Client: Which surface of the target, a flavodoxin family protein from Euryarchaeota, does this minibinder cover?

The target sequence is: MSKCYATNYNSSPHKGNGNTAVILDPFLQGMKEAGADISLHYTDDLIISACRGDLRCMTHTPGTCIHDDDMRWLFPKMEDADIWVLASPLYCDGVTGPMKTLMDRMVPLLQLFVELREDRCRHPLWTPKERMIVLVSNCGFWENESFDPVIAQTKAFAKNVHAEYAGSIIRPHGPTLKAMIQKGLPVQDVLDSIRDAGFQLIDKGYMDECTLNAISRPLKTRDAFLKDANEIIQNIIDHAMIHSESL

The starting binder is: GDDDLNEEFTYDELKEIFDFDEDETDNDLLYSLMNEMKDFIDDQPETGMMTKKEVREMVAELLFYNS

In silico complex, binder last:
């Protein structure tokens, strides 16, 4: 059987030490155990210029962006990949700026011509390829609904680059998970479910809903989470770490 | 009032500010925050401190961004 290639991007500024890596790394391990070739890139290590929207890659230099930066070597890897894993903490309801910049720089995949695809206007690919996109994301707040906008954005992006949205690995209250791991508290089921999702994706081409739900299970009640968060905030206020009117 | 964002704190001062006891805490967010502050301070061998600005940024990241 052909070996599946999954290219993974972690846009946390904390790279391997952050909360995004806590959930991405077991997912990668699961995919690897199922036989996938894996690459992992931290956007913080990359120099990628913002897309200027001049569309030369669609007109004058078909399939090639004019920027001389790390996309020069990275773009061929993304073209070759069967799976793009976009791993980003939740920043203002979306992916980080560097992740969005990477996504914007995928325009060279597309022709300027417009076709009708699934009842929507779309740009065709230069080179057809069946591809999947997975979102991996974490946030500070307790609710799974915090991810609704970034999920919608990623689904739309997948359609625009002719990729299947294979699903998302979402972890609300991510620091709670990291703390529980550090304390040796019983969260191995969450880590095992993340690994299982990666294995399932490679082994059978989809991730079970029950597996994804187990990943996102509450680790504590919302009331306990609020108490934890507000204790931190109260201590900051009590010690004058938060200031004032000159803002 | 006045706000000196360059005011600096040792790890021991931050433990006092946040009322943190690593053997006792049941506050998982605080545990995560304090470990991150310790790691940050350990990477500052010339000062061994965090500024108020850095503390605020780390708390904001914990509670709003979770990087």
């Amino acid at each position: 059987m052909s070996k599946c290639y999954a290219t993974n991007y972690n846009s946390s500024p904390h790279k391997g030490n952050g909360n995004t890596a806590v959930i991405l790394d077991p997912f990668l391990q699961g995919m690897k155990e199922a036989g996938a070739d894996i690459s992992l890139h931290y956007t913080d290590d990359l120099i990628i210029s913002a897309c200027r929207g001049d569309l030369r890659c669609m007109t004058h230099t078909p399939g090639t962006c004019i920027h001389d930066d790390d996309m020069r070597w990275l773009f061929p890897k993304m073209e070759d990949a069967d799976i793009w894993v976009l791993a980003s903490p939740l920043y203002c309801d979306g992916v980080t700026g560097p992740m969005k910049t990477l996504m914007d720089r995928m325009v060279p995949l597309l022709q300027l011509f417009v076709e009708l695809r699934e009842d929507r206007c779309r740009h065709p690919l230069w080179t057809p390829k069946e591809r999947m996109i997975v979102l991996v994301s974490n946030c500070g707040f307790w609710e799974n609904e915090s991810f609704d906008p970034v999920i919608a954005q990623t689904k739309a992006f997948a359609k625009n680059v002719h990729a299947e949205y294979a699903g998302s690995i979402i972890r609300p209250h991510g620091p709670t998970l990291k703390a529980m791991i550090q304390k040796g508290l019983p969260v191995q089921d969450v880590l095992d479910s993340i690994r299982d999702a990666g294995f399932q994706l490679i082994d059978k081409g989809y991730m079970d809903e029950c597996t994804l739900n187990a990943i996102s299970r509450p680790l504590k009640t919302r009331d306990a989470f609020l108490k934890d968060a507000n204790e931190i905030i109260q201590n900051i206020i009590d010690h004058a770490m938060i200031h004032s009117e000159s803002l | 009032g006045d706000d000196d964002l360059n005011e600096e704190f040792t790890y021991d001062e931050l433990k006092e500010i946040f009322d943190f006891d690593e053997d006792e805490t049941d506050n998982d967010l605080l545990y995560s925050l304090m470990n991150e502050m310790k790691d940050f301070i350990d990477d500052q061998p010339e000062t061994g401190m965090m500024t108020k600005k850095e503390v605020r940024e780390m708390v904001a990241e914990l509670l709003f961004y979770n990087s």

Consultant: It covers a largely hydrophobic patch of helices, edged with charged residues, and reaches into neighboring loops. All structures here are modelled, and every effect on binding is predicted from them rather than measured.

Client: Take G to Y at position 1 and N to W at position 66. Binder G1 grazes the target, while N66 hydrogen-bonds to target N19, N138 and C139.

Consultant: This mutant scores below the start. Y1 makes no lasting contact, and W66 only brushes target L90, Y91 and C92. Tryptophan may be too bulky for that polar niche.

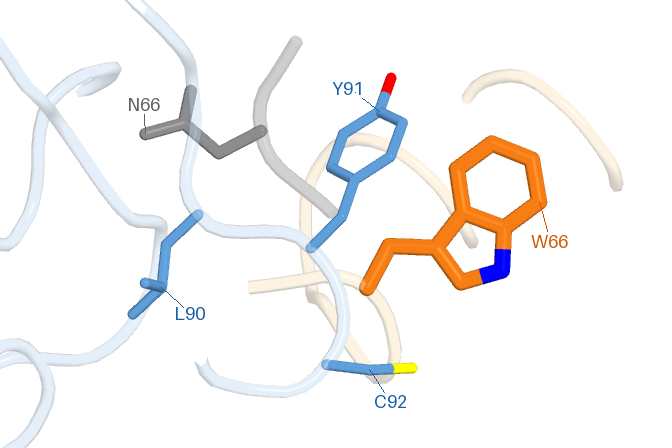
N to W at position 66 near target L90, Y91 and C92, with the old side chain gray, the new one orange and target residues blue. The close-ups each come from a single predicted structure, whose polar contacts are dashed; the discussion ignores those that don't recur across predictions.

Client: What about F to Y at position 18, N to L at 27 and E to D at 61? F18 rests on target I232 and I236, N27 hydrogen-bonds to target D228 and E231, and E61 to target H14.

Consultant: It comes out far behind in the prediction. No reliable bound arrangement emerges, so contacts cannot explain why.

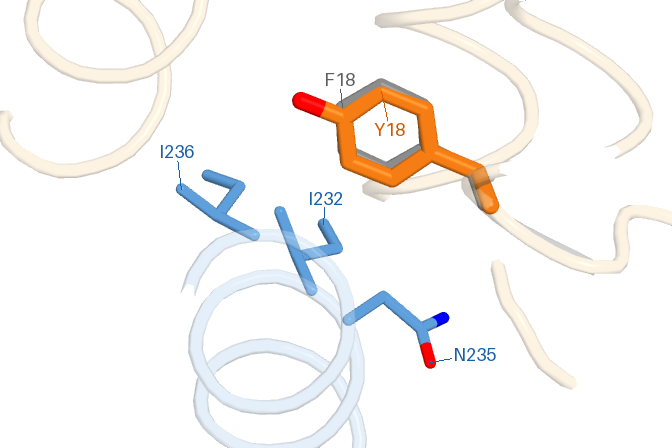
F to Y at position 18, overlaid on the parent's pose beside target I232, N235 and I236.

Client: Suppose those substitutions at 18 and 61 come instead with L to K at position 30, where leucine touches target I232?

Consultant: That scores below the start. Y18 meets target N235, I236 and H239 but leaves I232, K30 adds a salt bridge to target E231, and D61 still bonds to target H14. More polar surroundings may suit the hydrophobic I232 poorly.

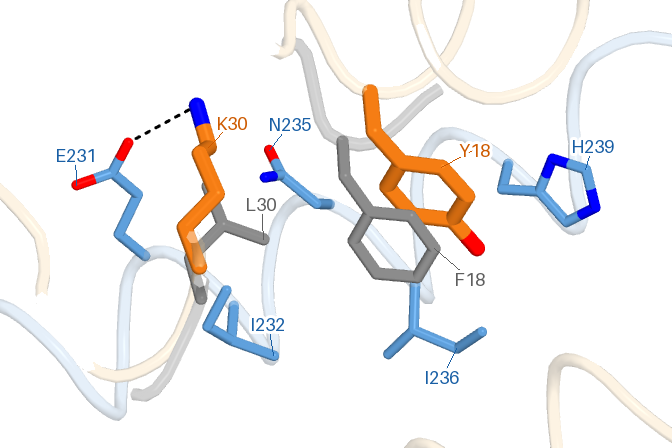
F to Y at position 18 and L to K at 30, with target E231, I232, N235, I236 and H239.

Client: And E to N at position 36 with N to T at 66? E36 has no stable partner, while N66 bonds around target N19.

Consultant: The prediction puts it behind. N36 hydrogen-bonds to target K178, and T66 lies against target F141. Losing asparagine's bonds at 66 may outweigh those gains.

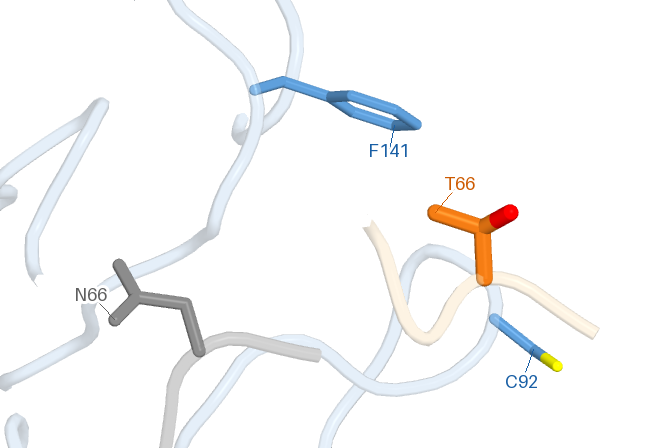
N to T at position 66, with target C92 and F141.

Client: How about D to T at position 3 and E to G at 36? Of these, only D3 has a steady partner, target H243.

Consultant: It scores level with the start. Neither new residue holds a contact, suggesting that the one with H243 matters little.

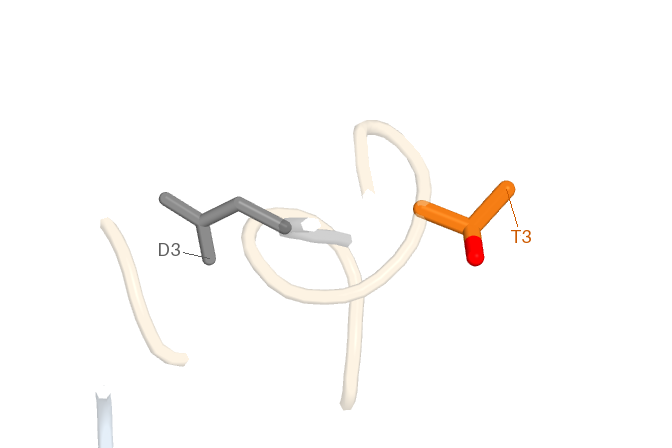
D to T at position 3, with no target residue close enough to show.

Client: Consider I to Q at position 17, N to K at 35 and E to K at 61. I17 touches target H239 and M241, while N35 and E61 hydrogen-bond to target Q182 and H14, respectively.

Consultant: This mutant comes out behind in the prediction. Q17 keeps H239 but loses M241, K35 only grazes Q182, and K61 lets go of H14. Any of these losses could contribute.

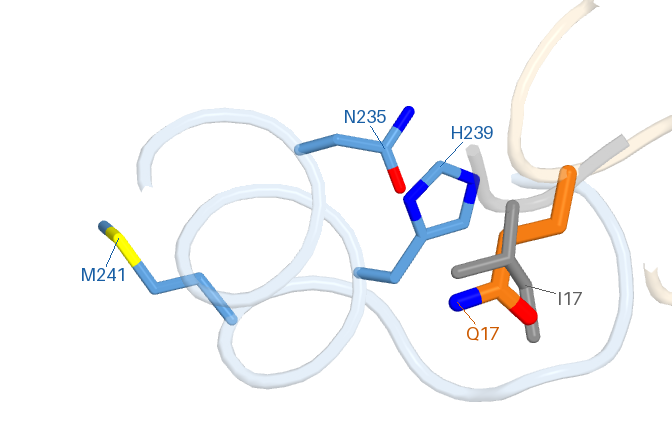
I to Q at position 17, with target N235, H239 and M241.

Client: What of D to L at position 28 and N to G at 66? D28 forms salt bridges with target K183 and K220 but sits near target D228. N66 has its bonds around target N19.

Consultant: It scores above the start and becomes the parent sequence. L28 nestles among target T176, A179, M180, K183 and L185, while the backbones of G66 and Y65 bond to target L90 and G140. Leucine probably relieves charge repulsion and adds hydrophobic packing, and glycine may let the tail settle differently. Neither can take sole credit.

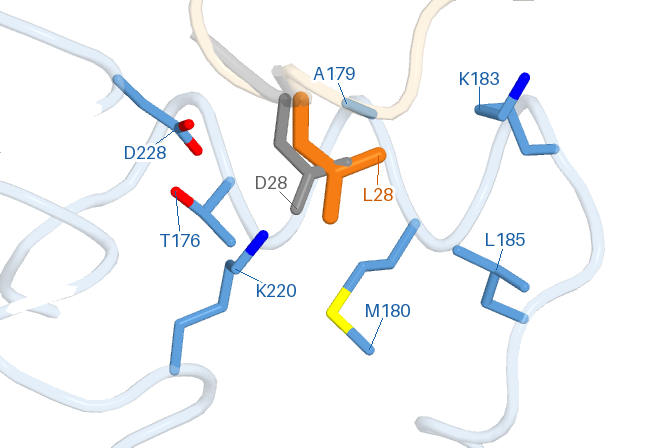
D to L at position 28, with target T176, A179, M180, K183, L185, K220 and D228.

Client: On that parent, what about T to Q at position 25 and R to F at 56? T25 skims target K183, and R56 contacts target I242 and bonds to the backbone of M241.

Consultant: The prediction is about unchanged, so the parent stays. The Q25 backbone bonds to K183 and F56 meets target I236, but binder F9 and I17 lose M241. Gains and losses may cancel.

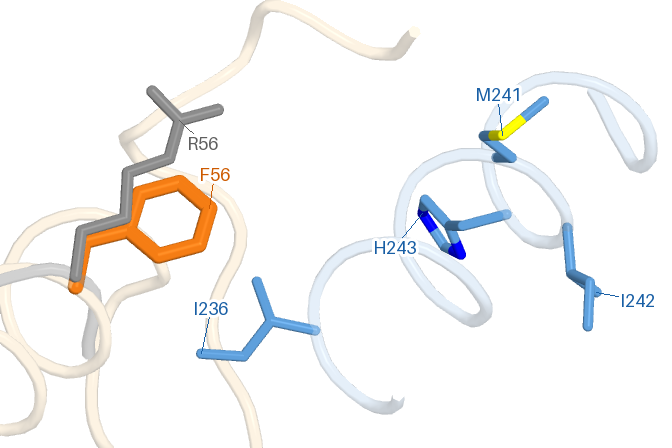
R to F at position 56, with target I236, M241, I242 and H243.

Client: And E to D at position 61 with L to V at 62? E61 bonds to target H14, and L62 leans on target P175.

Consultant: The pair comes out ahead in the prediction, and both substitutions join the parent sequence. D61 only brushes H14, and V62 keeps P175. The binder's tail swaps partners, with G66 bonding to target N138 and S67 to target Y91. Shorter side chains may help it seat there.

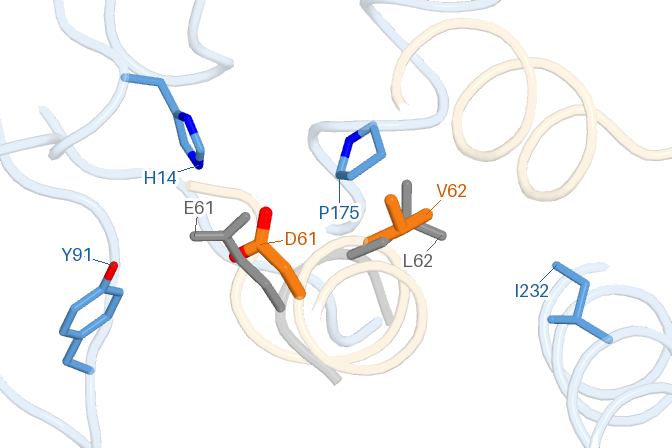
L to V at position 62 and E to D at 61, with target H14, Y91, P175 and I232.

Client: Take I to Q at position 17 and L to N at 30. The old residues touch target H239 and I232, respectively.

Consultant: That scores below the parent sequence. The partners are unchanged, so contacts alone don't explain it. Polar amides may be poor replacements for hydrocarbon on this face.

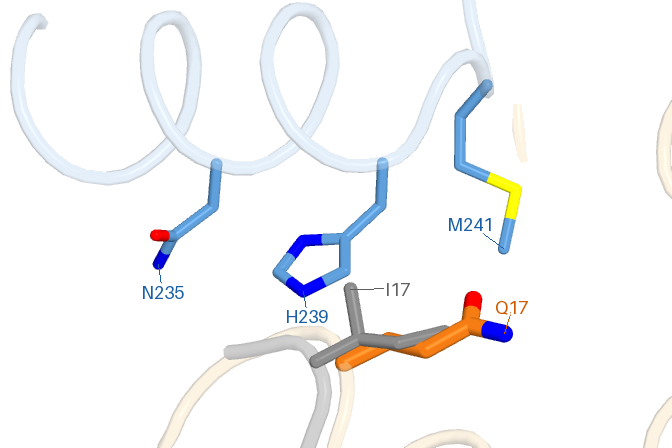
I to Q at position 17, beside target N235, H239 and M241.

Client: What happens with E to D at position 36 and K to L at 52? E36 now forms a salt bridge with target K178, and K52 grazes target A240 and H243.

Consultant: It roughly ties with the parent, which is kept. D36 preserves the bridge and L52 has no stable partner, so probably little of importance changes.

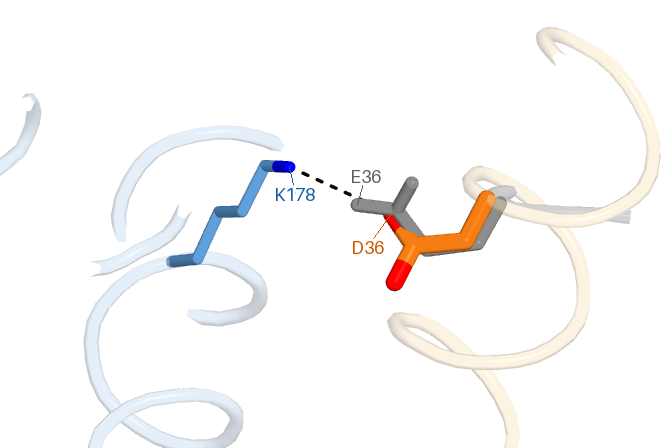
E to D at position 36, with target K178.

Client: Suppose E to D at position 36 comes with D to S at 3 and S to I at 32? D3 now lacks a steady partner, and S32 touches target P175.

Consultant: The mutant scores about even and is not carried forward. S3 stays free and D36 keeps its bridge. I32 of the binder spans target P175, K178 and A179, but binder V62 loses P175, perhaps offsetting that.

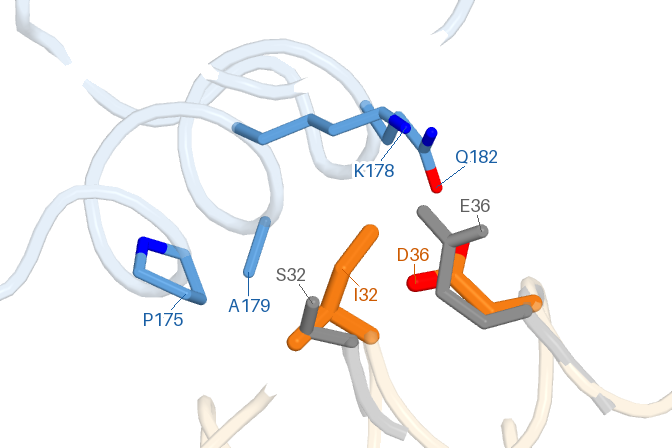
S to I at position 32 and E to D at 36, with target P175, K178, A179 and Q182.

Client: How about D to F at position 3, still unengaged, and V to M at 62, which rests on target P175?

Consultant: In the prediction it falls behind the parent. F3 finds no partner and M62 keeps P175, but binder L63 loses target I232 and binder F64 loses its backbone bond to target G140. The longer methionine may displace this end of the helix.

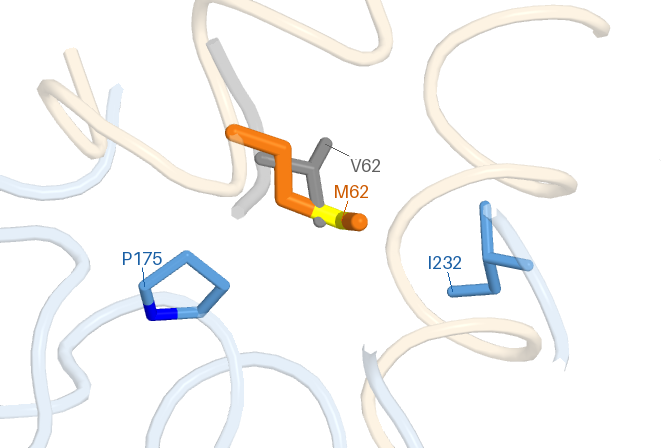
V to M at position 62, with target P175 and I232.

Client: Consider D to H at position 19, N to H at 35 and R to L at 56. D19 has no lasting contact, N35 bonds to target Q182, and R56 now just skims target A240.

Consultant: This scores above the parent sequence, and all three are kept. L56 fits against target I236, M241 and I242, while H19 and H35 only brush target N235 and Q182. Leucine's hydrophobic packing is the likeliest reason, though no mutant isolates it.

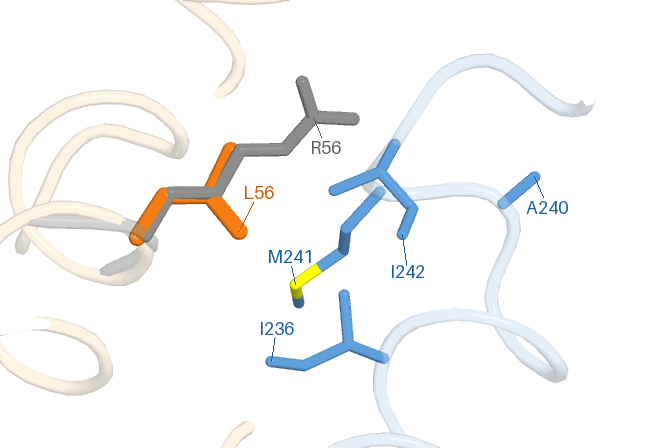
R to L at position 56, with target I236, A240, M241 and I242.

Client: And T to V at position 25 with S to A at 32? T25 grazes target K183, and S32 sits against target P175.

Consultant: The prediction hardly moves, and the parent stands. Both contacts persist, suggesting that neither hydroxyl is needed.

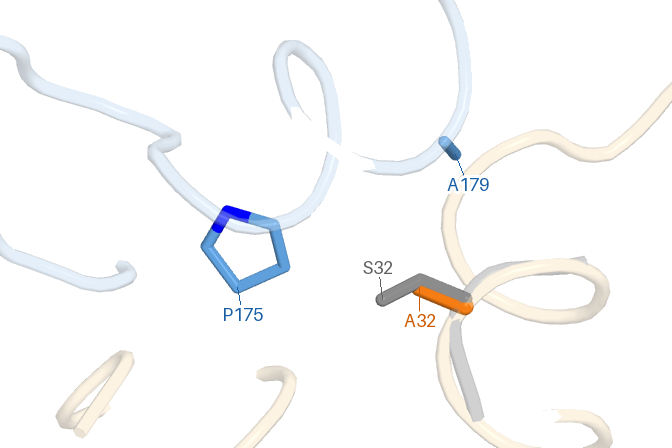
S to A at position 32, with target P175 and A179.

Client: Which design is best overall?

Consultant: The one carrying H19, L28, H35, L56, D61, V62 and G66. It comes out far ahead of the start in the prediction, with a confidently modelled interface.

Its sequence is: GDDDLNEEFTYDELKEIFHFDEDETDNLLLYSLMHEMKDFIDDQPETGMMTKKEVLEMVADVLFYGS

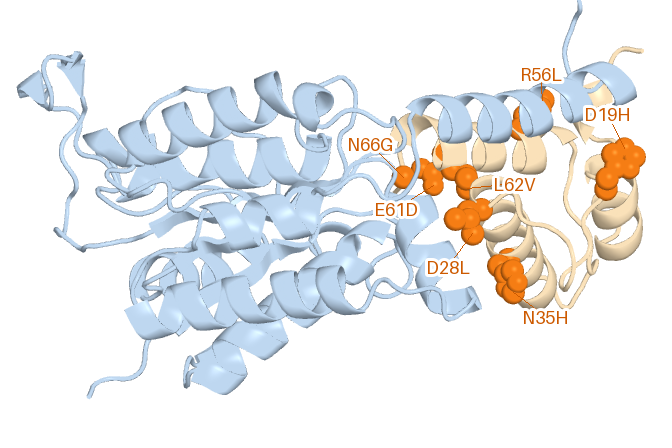
The final complex, with the target pale blue, the binder pale orange and side chains that differ from the start as orange spheres.

Client: So what does this target want from a binder?

Consultant: The predictions favor hydrophobic side chains against its helices: binder L28 by target A179, M180 and L185, and binder L56 by target I236, M241 and I242. Binder I17, F18, L29, L30, V59 and L63 cover the target stretch from F225 to M241.

At the edges, the favored design keeps polar partners, with binder N27 bonding to target D228 and E231, and an acid at 36 facing target K178. Near the target's loops, it has compact residues at 61, 62 and 66, and backbone bonds to target N138 and G140. Binder positions 3, 25 and 32 appear tolerant.

The predictions disfavor polar replacements at 17 and 30, methionine at 62, and tryptophan or threonine at 66. Because the substitutions come in groups, each of these preferences remains an inference.